# Editing a minibinder against a bacterial PhoD-like phosphatase domain

The target was a bacterial PhoD-like phosphatase metallophosphatase domain-containing protein.

Target sequence: MLGDEQERWLFDGFNGSKARWNVIPQQVMVAPADHAAGPDRTFSMDQWSGCDAARTRLMKFLATRRPSNPIVLTGDIHSNWVNDLKVDFFDPKSPVVATEFVGRSITSGGDGADRPDNYSTILAENPFVKFYNGQRGYVSREVTAKQMRADYRIVEYVTRPGAPRQTRASFVVEDGRPGAQEA

Starting binder, a 72-residue minibinder: VRIADLERRSPDALAELIQDNPGLRLRIPARDGARYRLEVVYDRRRNRLVVEVFDARGRPLLRIDAPGARRR

Predicted complex (target, then binder):
């Protein structure tokens, strides 16, 4: 994911930032979960999950330097997620250092499902996952001085205009308090 | 996207960009009373990451269209 130059640029930028919200938009989920998760943990080369060292360096940087309100906004998978980001994703004692909001690509084909086939496996094996949903839709994100709010809105169909929209879940990250809370 | 173009469009909600993925970073001051809406979309057909920032009235303040991650 990150080369040495890009990583150095990112870390230097956070060290110098006085912004209230420090946001990293990207296309590859940082949290180490994927659709094929299981005991053997199959990862693709296009995901951060295949770059454990780079992910760990980023998480350790966030834990040590603690830039203001770090948020990752990811837009490249077939499903919707909210993830706690941690130095050790599988240790419940590891503090949350950032939140990742993942929304489906708007160009994804096919119908979605509230609970994809791997739903129970994903949640059982990945305790940092706070929300996982396969329904088609979008993520509306609103940012103020006090919070970032993400609304996961689903659309029941896309084959014709006027599909009803439903807020499937909402999450809030409060200024100064890492971690998303369901709202 | 040039820094000067970003600053003229959105002086209060600056974004810093590196053209190469994953070098995107947004700095959102979120001064009291400010409200922004963010959209991040990956356009798979073009392999481009599109980021948009809107003000409280839904007016676009910033749009970034950057290269996506390389695929092999």
């Amino acid at each position: 994911m990150l080369g040495d130059e890009q990583e150095r640029w990112l870390f230097d930028g956070f060290n110098g930032s006085k912004a209230r919200w420090n946001v990293i938009p990207q296309q590859v989920m940082v949290a180490p979960a994927d659709h094929a998760a299981g005991p053997d943990r199959t990862f693709s080369m296009d995901q951060w999950s295949g770059c454990d060292a780079a992910r760990t360096r980023l998480m350790k940087f966030l834990a040590t330097r603690r830039p203001s309100n770090p948020i990752v906004l990811t837009g490249d998978i077939h499903s919707n997620w909210v993830n706690d980001l941690k130095v050790d994703f599988f240790d419940p004692k590891s503090p949350v250092v950032a939140t990742e909001f993942v929304g489906r690509s708007i160009t994804s084909g096919g119908d979605g499902a509230d609970r994809p086939d791997n739903y129970s496996t994903i949640l059982a094996e990945n305790p940092f996952v706070k929300f996982y949903n396969g329904q088609r839709g979008y993520v509306s994100r609103e940012v103020t001085a006090k919070q970032m709010r993400a609304d996961y809105r689903i659309v029941e169909y896309v084959t014709r205009p006027g599909a009803p929209r439903q807020t499937r879940a909402s999450f809030v990250v409060e200024d100064g308090r890492p971690g998303a809370q369901e709202a | 996207v040039r820094i000067a173009d970003l600053e003229r469009r959105s002086p209060d909600a600056l974004a810093e960009l590196i053209q190469d993925n994953p070098g995107l970073r947004l700095r959102i001051p979120a001064r009291d009373g400010a409200r922004y809406r963010l959209e991040v979309v990956y356009d798979r057909r073009r392999n481009r990451l599109v980021v948009e920032v809107f003000d409280a009235r839904g007016r676009p303040l910033l749009r970034i269209d950057a290269p996506g991650a390389r695929r092999r």

All structures and binding effects described here were computed rather than measured, and they may be mistaken.

1. Following L17S and P22S, the binder–target complex showed improved predicted binding. Position 17, in the binder's first strand, made no lasting contact as either residue. In the second strand, P22 had rested against target L2 and Q6, whereas serine only grazed Q6, so the contacts did not explain the gain. Removing a proline may have suited the strand, but neither edit was tested alone. This mutant became the current lead.

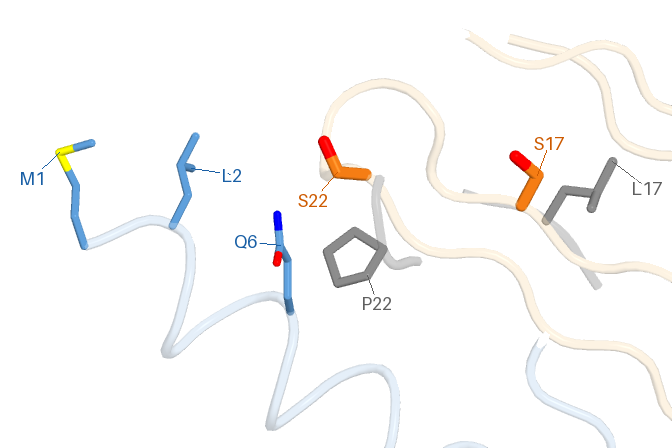
Binder edits P22S and L17S with target M1, L2 and Q6, showing old side chains in gray, new ones in orange and target residues in blue. Each close-up shows one of several predicted models, with close polar atoms joined by dashes; the description keeps to bonds found in a majority of the models.

2. The L49V mutant, built from the current lead, was predicted to be the weaker binder. L49, in the fourth strand, had leaned on target Q26. Valine made no lasting contact, and the binder adopted a different pose. The shorter side chain probably could not reach across the gap, and leucine was kept.

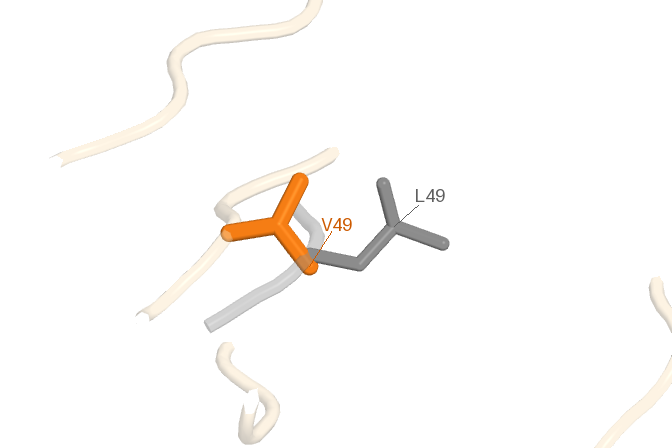
The L49V edit, with the old binder laid onto the new pose and no target residue near enough to draw.

3. Introducing G23V into the binder raised its predicted affinity. Glycine, in the second strand, had only brushed target W9, while valine nestled against L2, Q6, W9 and L10. Binder R27 also reached target F14, and binder Y42 gained a hydrogen bond to target Q27. Valine favors strands, and it probably covered a largely hydrophobic patch that glycine had left open. The mutant became the current lead.

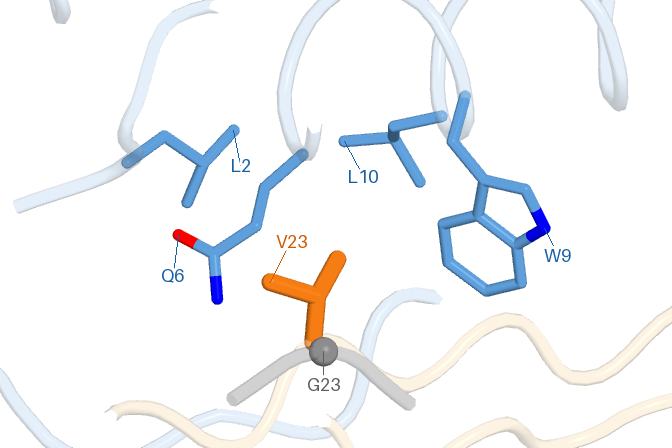
The G23V edit with target L2, Q6, W9 and L10.

4. Following V40F, the modelled complex showed improved binding. V40, in the third strand, had touched target P25 and L73; phenylalanine kept both and extended to T74. Binder L38 and L49 picked up target R141 and Q27, respectively, although some second-strand contacts with target F14 and P25 were lost. The larger ring seemed to fill this mostly nonpolar site more completely, and the edit joined the current lead.

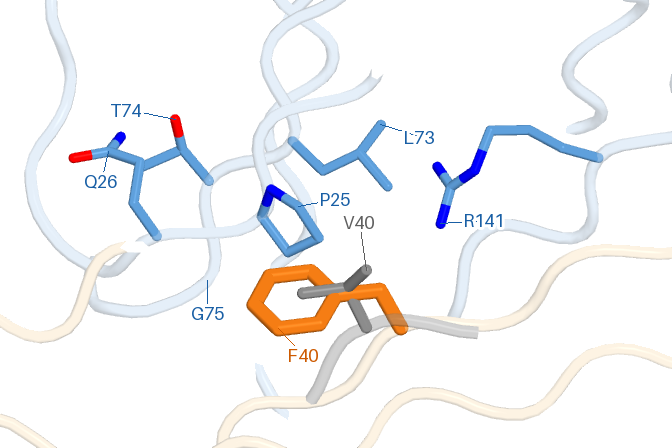
The V40F edit with target P25, L73, T74 and neighboring residues.

5. The R25L mutant was predicted to be neither stronger nor weaker than the current lead. R25, in the second strand, had hydrogen-bonded to the backbone of target W9 and lain against W9, G13 and I24. Leucine instead met G13, F14 and N22. Binder L14, V23 and I28 gained hydrophobic contacts, but binder L24 and R27 lost hydrogen bonds to the target backbone. The gains and losses may have cancelled, and the edit was set aside.

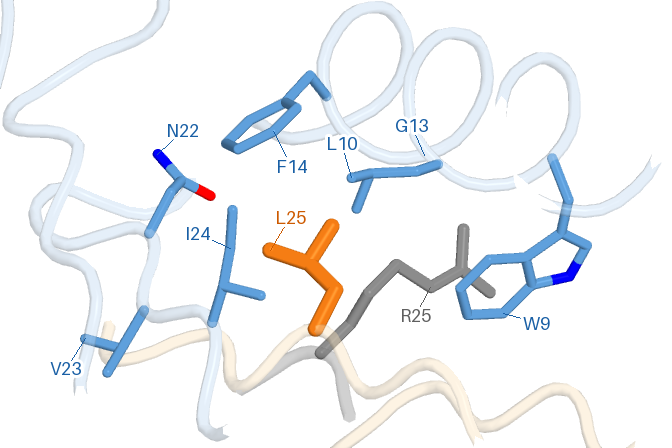
The R25L edit with target W9, G13, F14, N22 and I24.

6. Introducing I18F into the binder left its predicted affinity about the same. I18, in the first strand, had no lasting contact in the current lead, and phenylalanine reached target W9. Aromatic rings often pair well, but this contact alone apparently added little. The current lead stayed as it was.

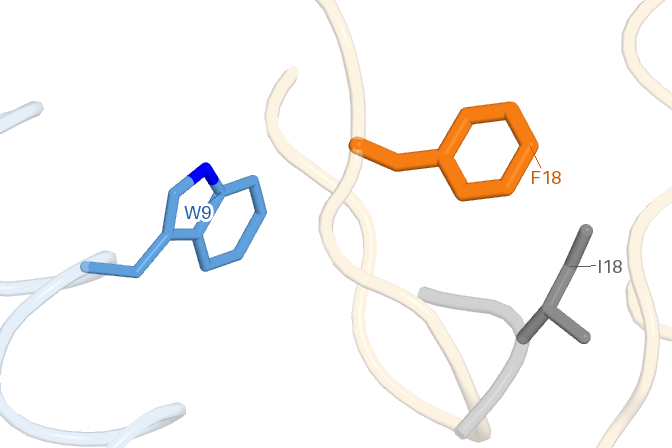
The I18F edit with target W9, the old binder laid onto the new pose.

7. Following R25M, the complex showed essentially unchanged predicted binding. Methionine kept arginine's contacts with target G13 and I24 and added F14, but gave up W9 and the hydrogen bond to its backbone. As with leucine, binder L24 lost its backbone pairing with target P25. Position 25 seemed to accept either a long charged side chain or a nonpolar one, and arginine stayed.

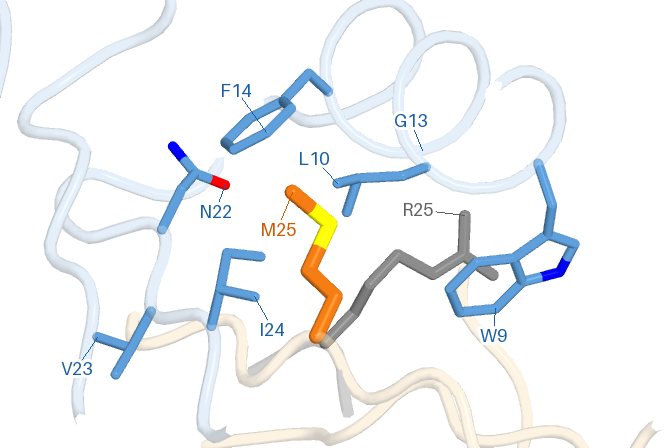
The R25M edit with target W9, G13, F14 and I24.

8. Built from the current lead, the D32R mutant was expected to bind about equally well. D32, in a binder loop, had skimmed target R20 and A145, and arginine skimmed only A145. Even reversing the charge made little difference, which suggested that this position was too peripheral to matter much. The edit was not kept.

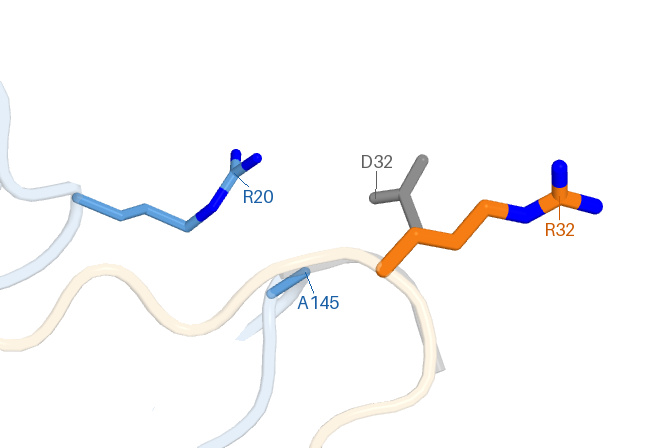
The D32R edit with target R20 and A145.

9. Introducing S22G into the binder maintained its predicted affinity. Serine and glycine at this second-strand position both made only glancing contact with target P25, Q26 and Q27, and binder L49 slipped off Q27. The serine hydroxyl evidently contributed little, but removing it brought no benefit, so S22 remained.

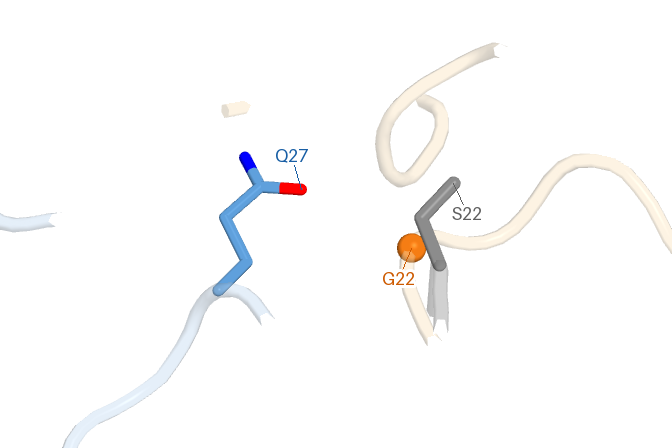
The S22G edit with target Q27.

10. Following E16L, I28F and G68Y, the complex showed impaired predicted binding. In the first strand, L16 lost glutamate's faint contact with target W9. In the second, F28 kept the backbone hydrogen bonds to target R20 and W21 and spread from target V23 onto W21 and V143. Y68, in a loop, hydrogen-bonded to target Q27, which glycine had hardly reached, while binder A69 lost its own bond to that residue. The added contacts did not explain the decline. Bulky rings may have strained the fit, but no single edit could be blamed, and all were dropped.

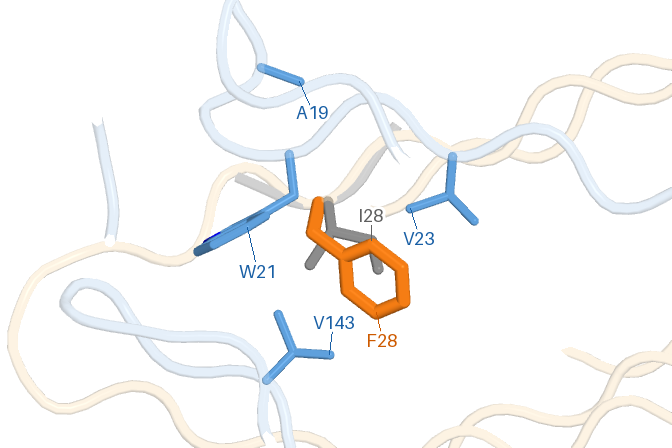
The I28F edit with target A19, W21, V23 and V143.

11. The E16D mutant was predicted to match the current lead. Aspartate kept the negative charge but lost the fleeting contact with target W9, while binder R25 gained one with target F14. Glutamate's touch on W9 thus appeared dispensable. The current lead was unchanged.

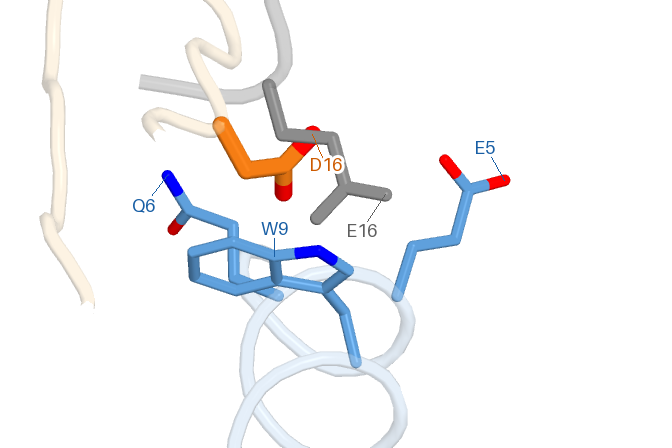
The E16D edit with target E5, Q6 and W9.

12. Introducing F40T and Y42H into the binder lowered its predicted affinity. Both lay in the third strand. T40 kept target L73 and formed a hydrogen bond to R141, but no longer covered P25 or T74. Y42 had spanned target Q27, G75 and D76, whereas histidine reached only Q27. Binder V23 also lost target W9. The smaller side chains probably covered too little surface, although their separate effects were unknown. Neither was kept.

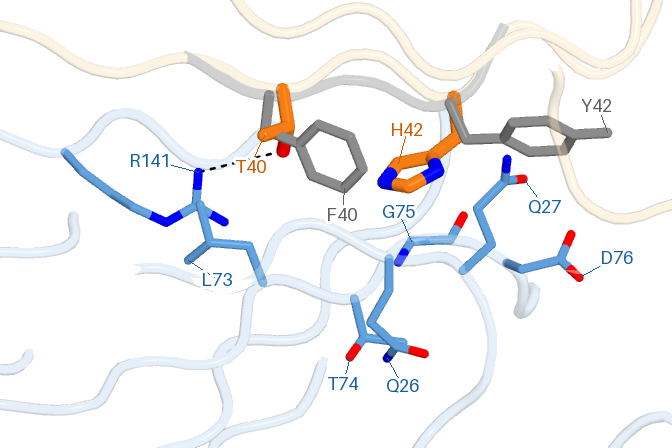
The Y42H and F40T edits with target Q27, L73, T74, G75, D76 and R141.

13. Following R25L, L26K and A69H, the modelled complex showed impaired binding. L25 traded arginine's hydrogen bond for contacts with target L10, F14 and N22. Beside it, K26 kept the backbone pairing with target V23 but lost leucine's side-chain contact there. H69, in a loop, retained the backbone hydrogen bond to target Q27 and also rested against it. Binder L38 lost target L73. Since R25L alone had been neutral, a charged lysine facing a hydrophobic valine was a plausible cause, though it was not isolated. The mutant was discarded.

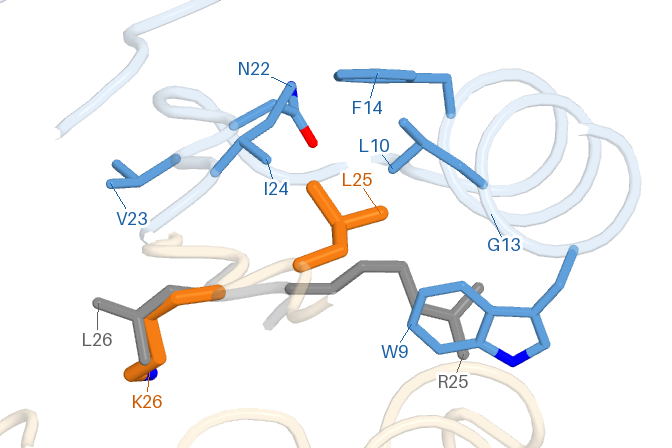
The R25L and L26K edits with target L10, G13, F14, N22 and V23.

14. The L24V mutant was predicted to bind no more or less tightly than the current lead. Like leucine, valine at this second-strand position lay against target P25 and kept the backbone hydrogen bond to it. Binder F40 additionally reached target G75. Either aliphatic side chain seemed sufficient, and leucine stayed.

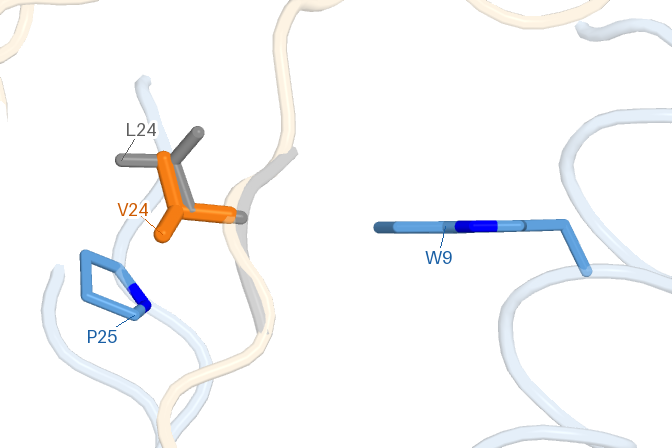
The L24V edit with target W9 and P25.

15. Introducing E16A, Y42K and R71V into the binder reduced its predicted affinity. A16 lost the faint contact with target W9, and loop position 71 had no lasting contact before or after. K42 still met target Q27 and G75 but, despite its positive charge, lost tyrosine's contact with D76. Binder L24 also lost its backbone pairing with target P25. This result and mutant 12 both hinted that the tyrosine mattered, though each involved other edits. The current lead was retained.

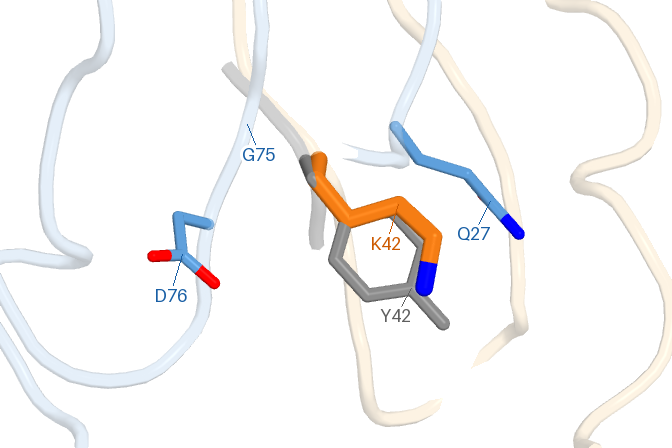
The Y42K edit with target Q27, G75 and D76.

16. Following I18F, Q19D and R25L, the complex showed improved predicted binding. F18 lay along target E5, Q6 and W9, where isoleucine had made no lasting contact. Loop position 19 stayed clear of the target as either residue. L25 again exchanged arginine's hydrogen bond for contacts with target F14 and N22, and binder L14 and V23 gained target W9 and L10, respectively. I18F and R25L had each been neutral alone, so they may have cooperated around the target helix, or D19 may have helped indirectly. All three edits entered the current lead.

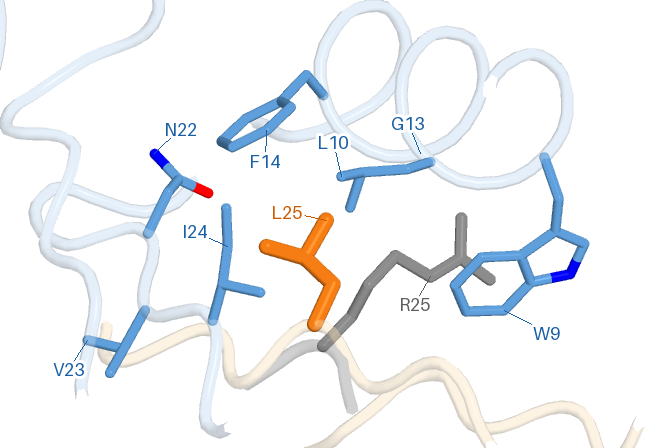
The R25L edit with target W9, L10, G13, F14 and N22.

17. The E7R, I28Y and L49A mutant, built from the new current lead, was predicted to be a far weaker binder. Loop position 7 made no lasting contact in either form. Y28 kept the backbone bonds to target R20 and W21 and the contact with V143, and added target V23. A49 lost leucine's hold on target Q26 and Q27. Elsewhere, binder L14, N21 and V23 lost contacts with target W9, Q6 and L10, respectively. Shortening L49 probably contributed, as in mutant 2, but the other edits may have shared the blame. None was kept.

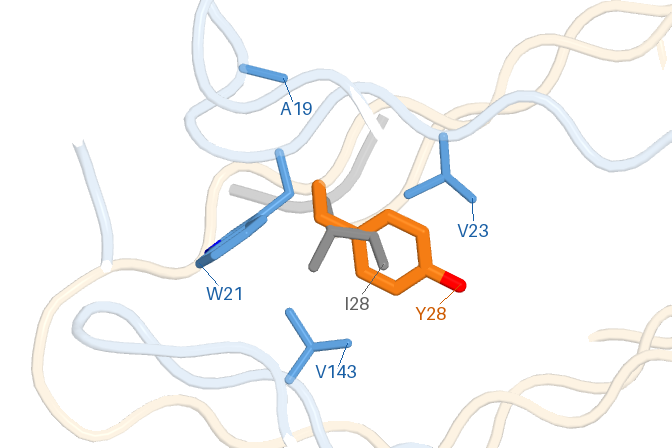
The I28Y edit with target A19, W21, V23 and V143.

The best design overall was mutant 16, carrying L17S, I18F, Q19D, P22S, G23V, R25L and V40F. It was predicted to bind far better than the starting design, and its interface was modelled with confidence.

Final sequence: VRIADLERRSPDALAESFDDNSVLLLRIPARDGARYRLEFVYDRRRNRLVVEVFDARGRPLLRIDAPGARRR

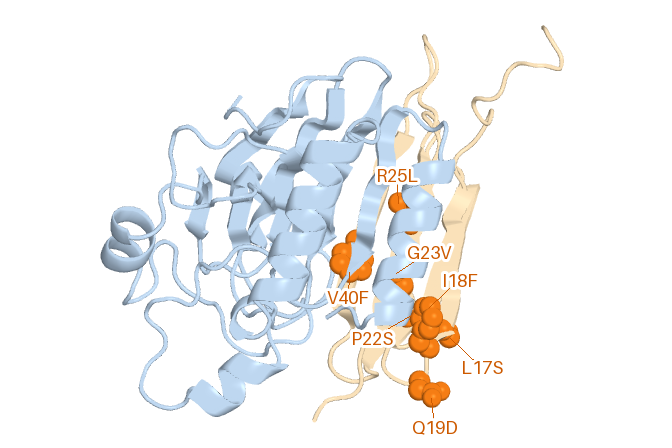
The final complex, with the target in pale blue, the binder in pale orange and side chains that differ from the start as orange spheres.

The predictions favored a binder that paired its strands with the target's. Binder L26 and I28 made backbone hydrogen bonds with target V23, W21 and R20, while binder Y36 and L38 did so with target V143 and R141. Salt bridges from binder R35 to target E142, and from binder R44 and R71 to target D76, accompanied this framework, but none was tested alone.

Among side chains, the clearest predicted gains came from covering nonpolar surface: valine at binder position 23 against target L2, W9 and L10, and phenylalanine at 40 against target P25 and L73. Binder F18 and L25, along the target helix bearing W9 and F14, were favored only when combined with each other and D19. The predictions also supported a side chain as long as leucine at 49, reaching target Q26 and Q27, and more tentatively tyrosine at 42 and aliphatic residues at 26 and 28.

Binder positions 16, 22, 24 and 32 tolerated the single edits tried in mutants 8, 9, 11 and 14. The predictions argued against shortening L49 and, on the weaker evidence of combined edits, against shrinking F40, replacing Y42, placing lysine at 26 or putting an aromatic ring at 28.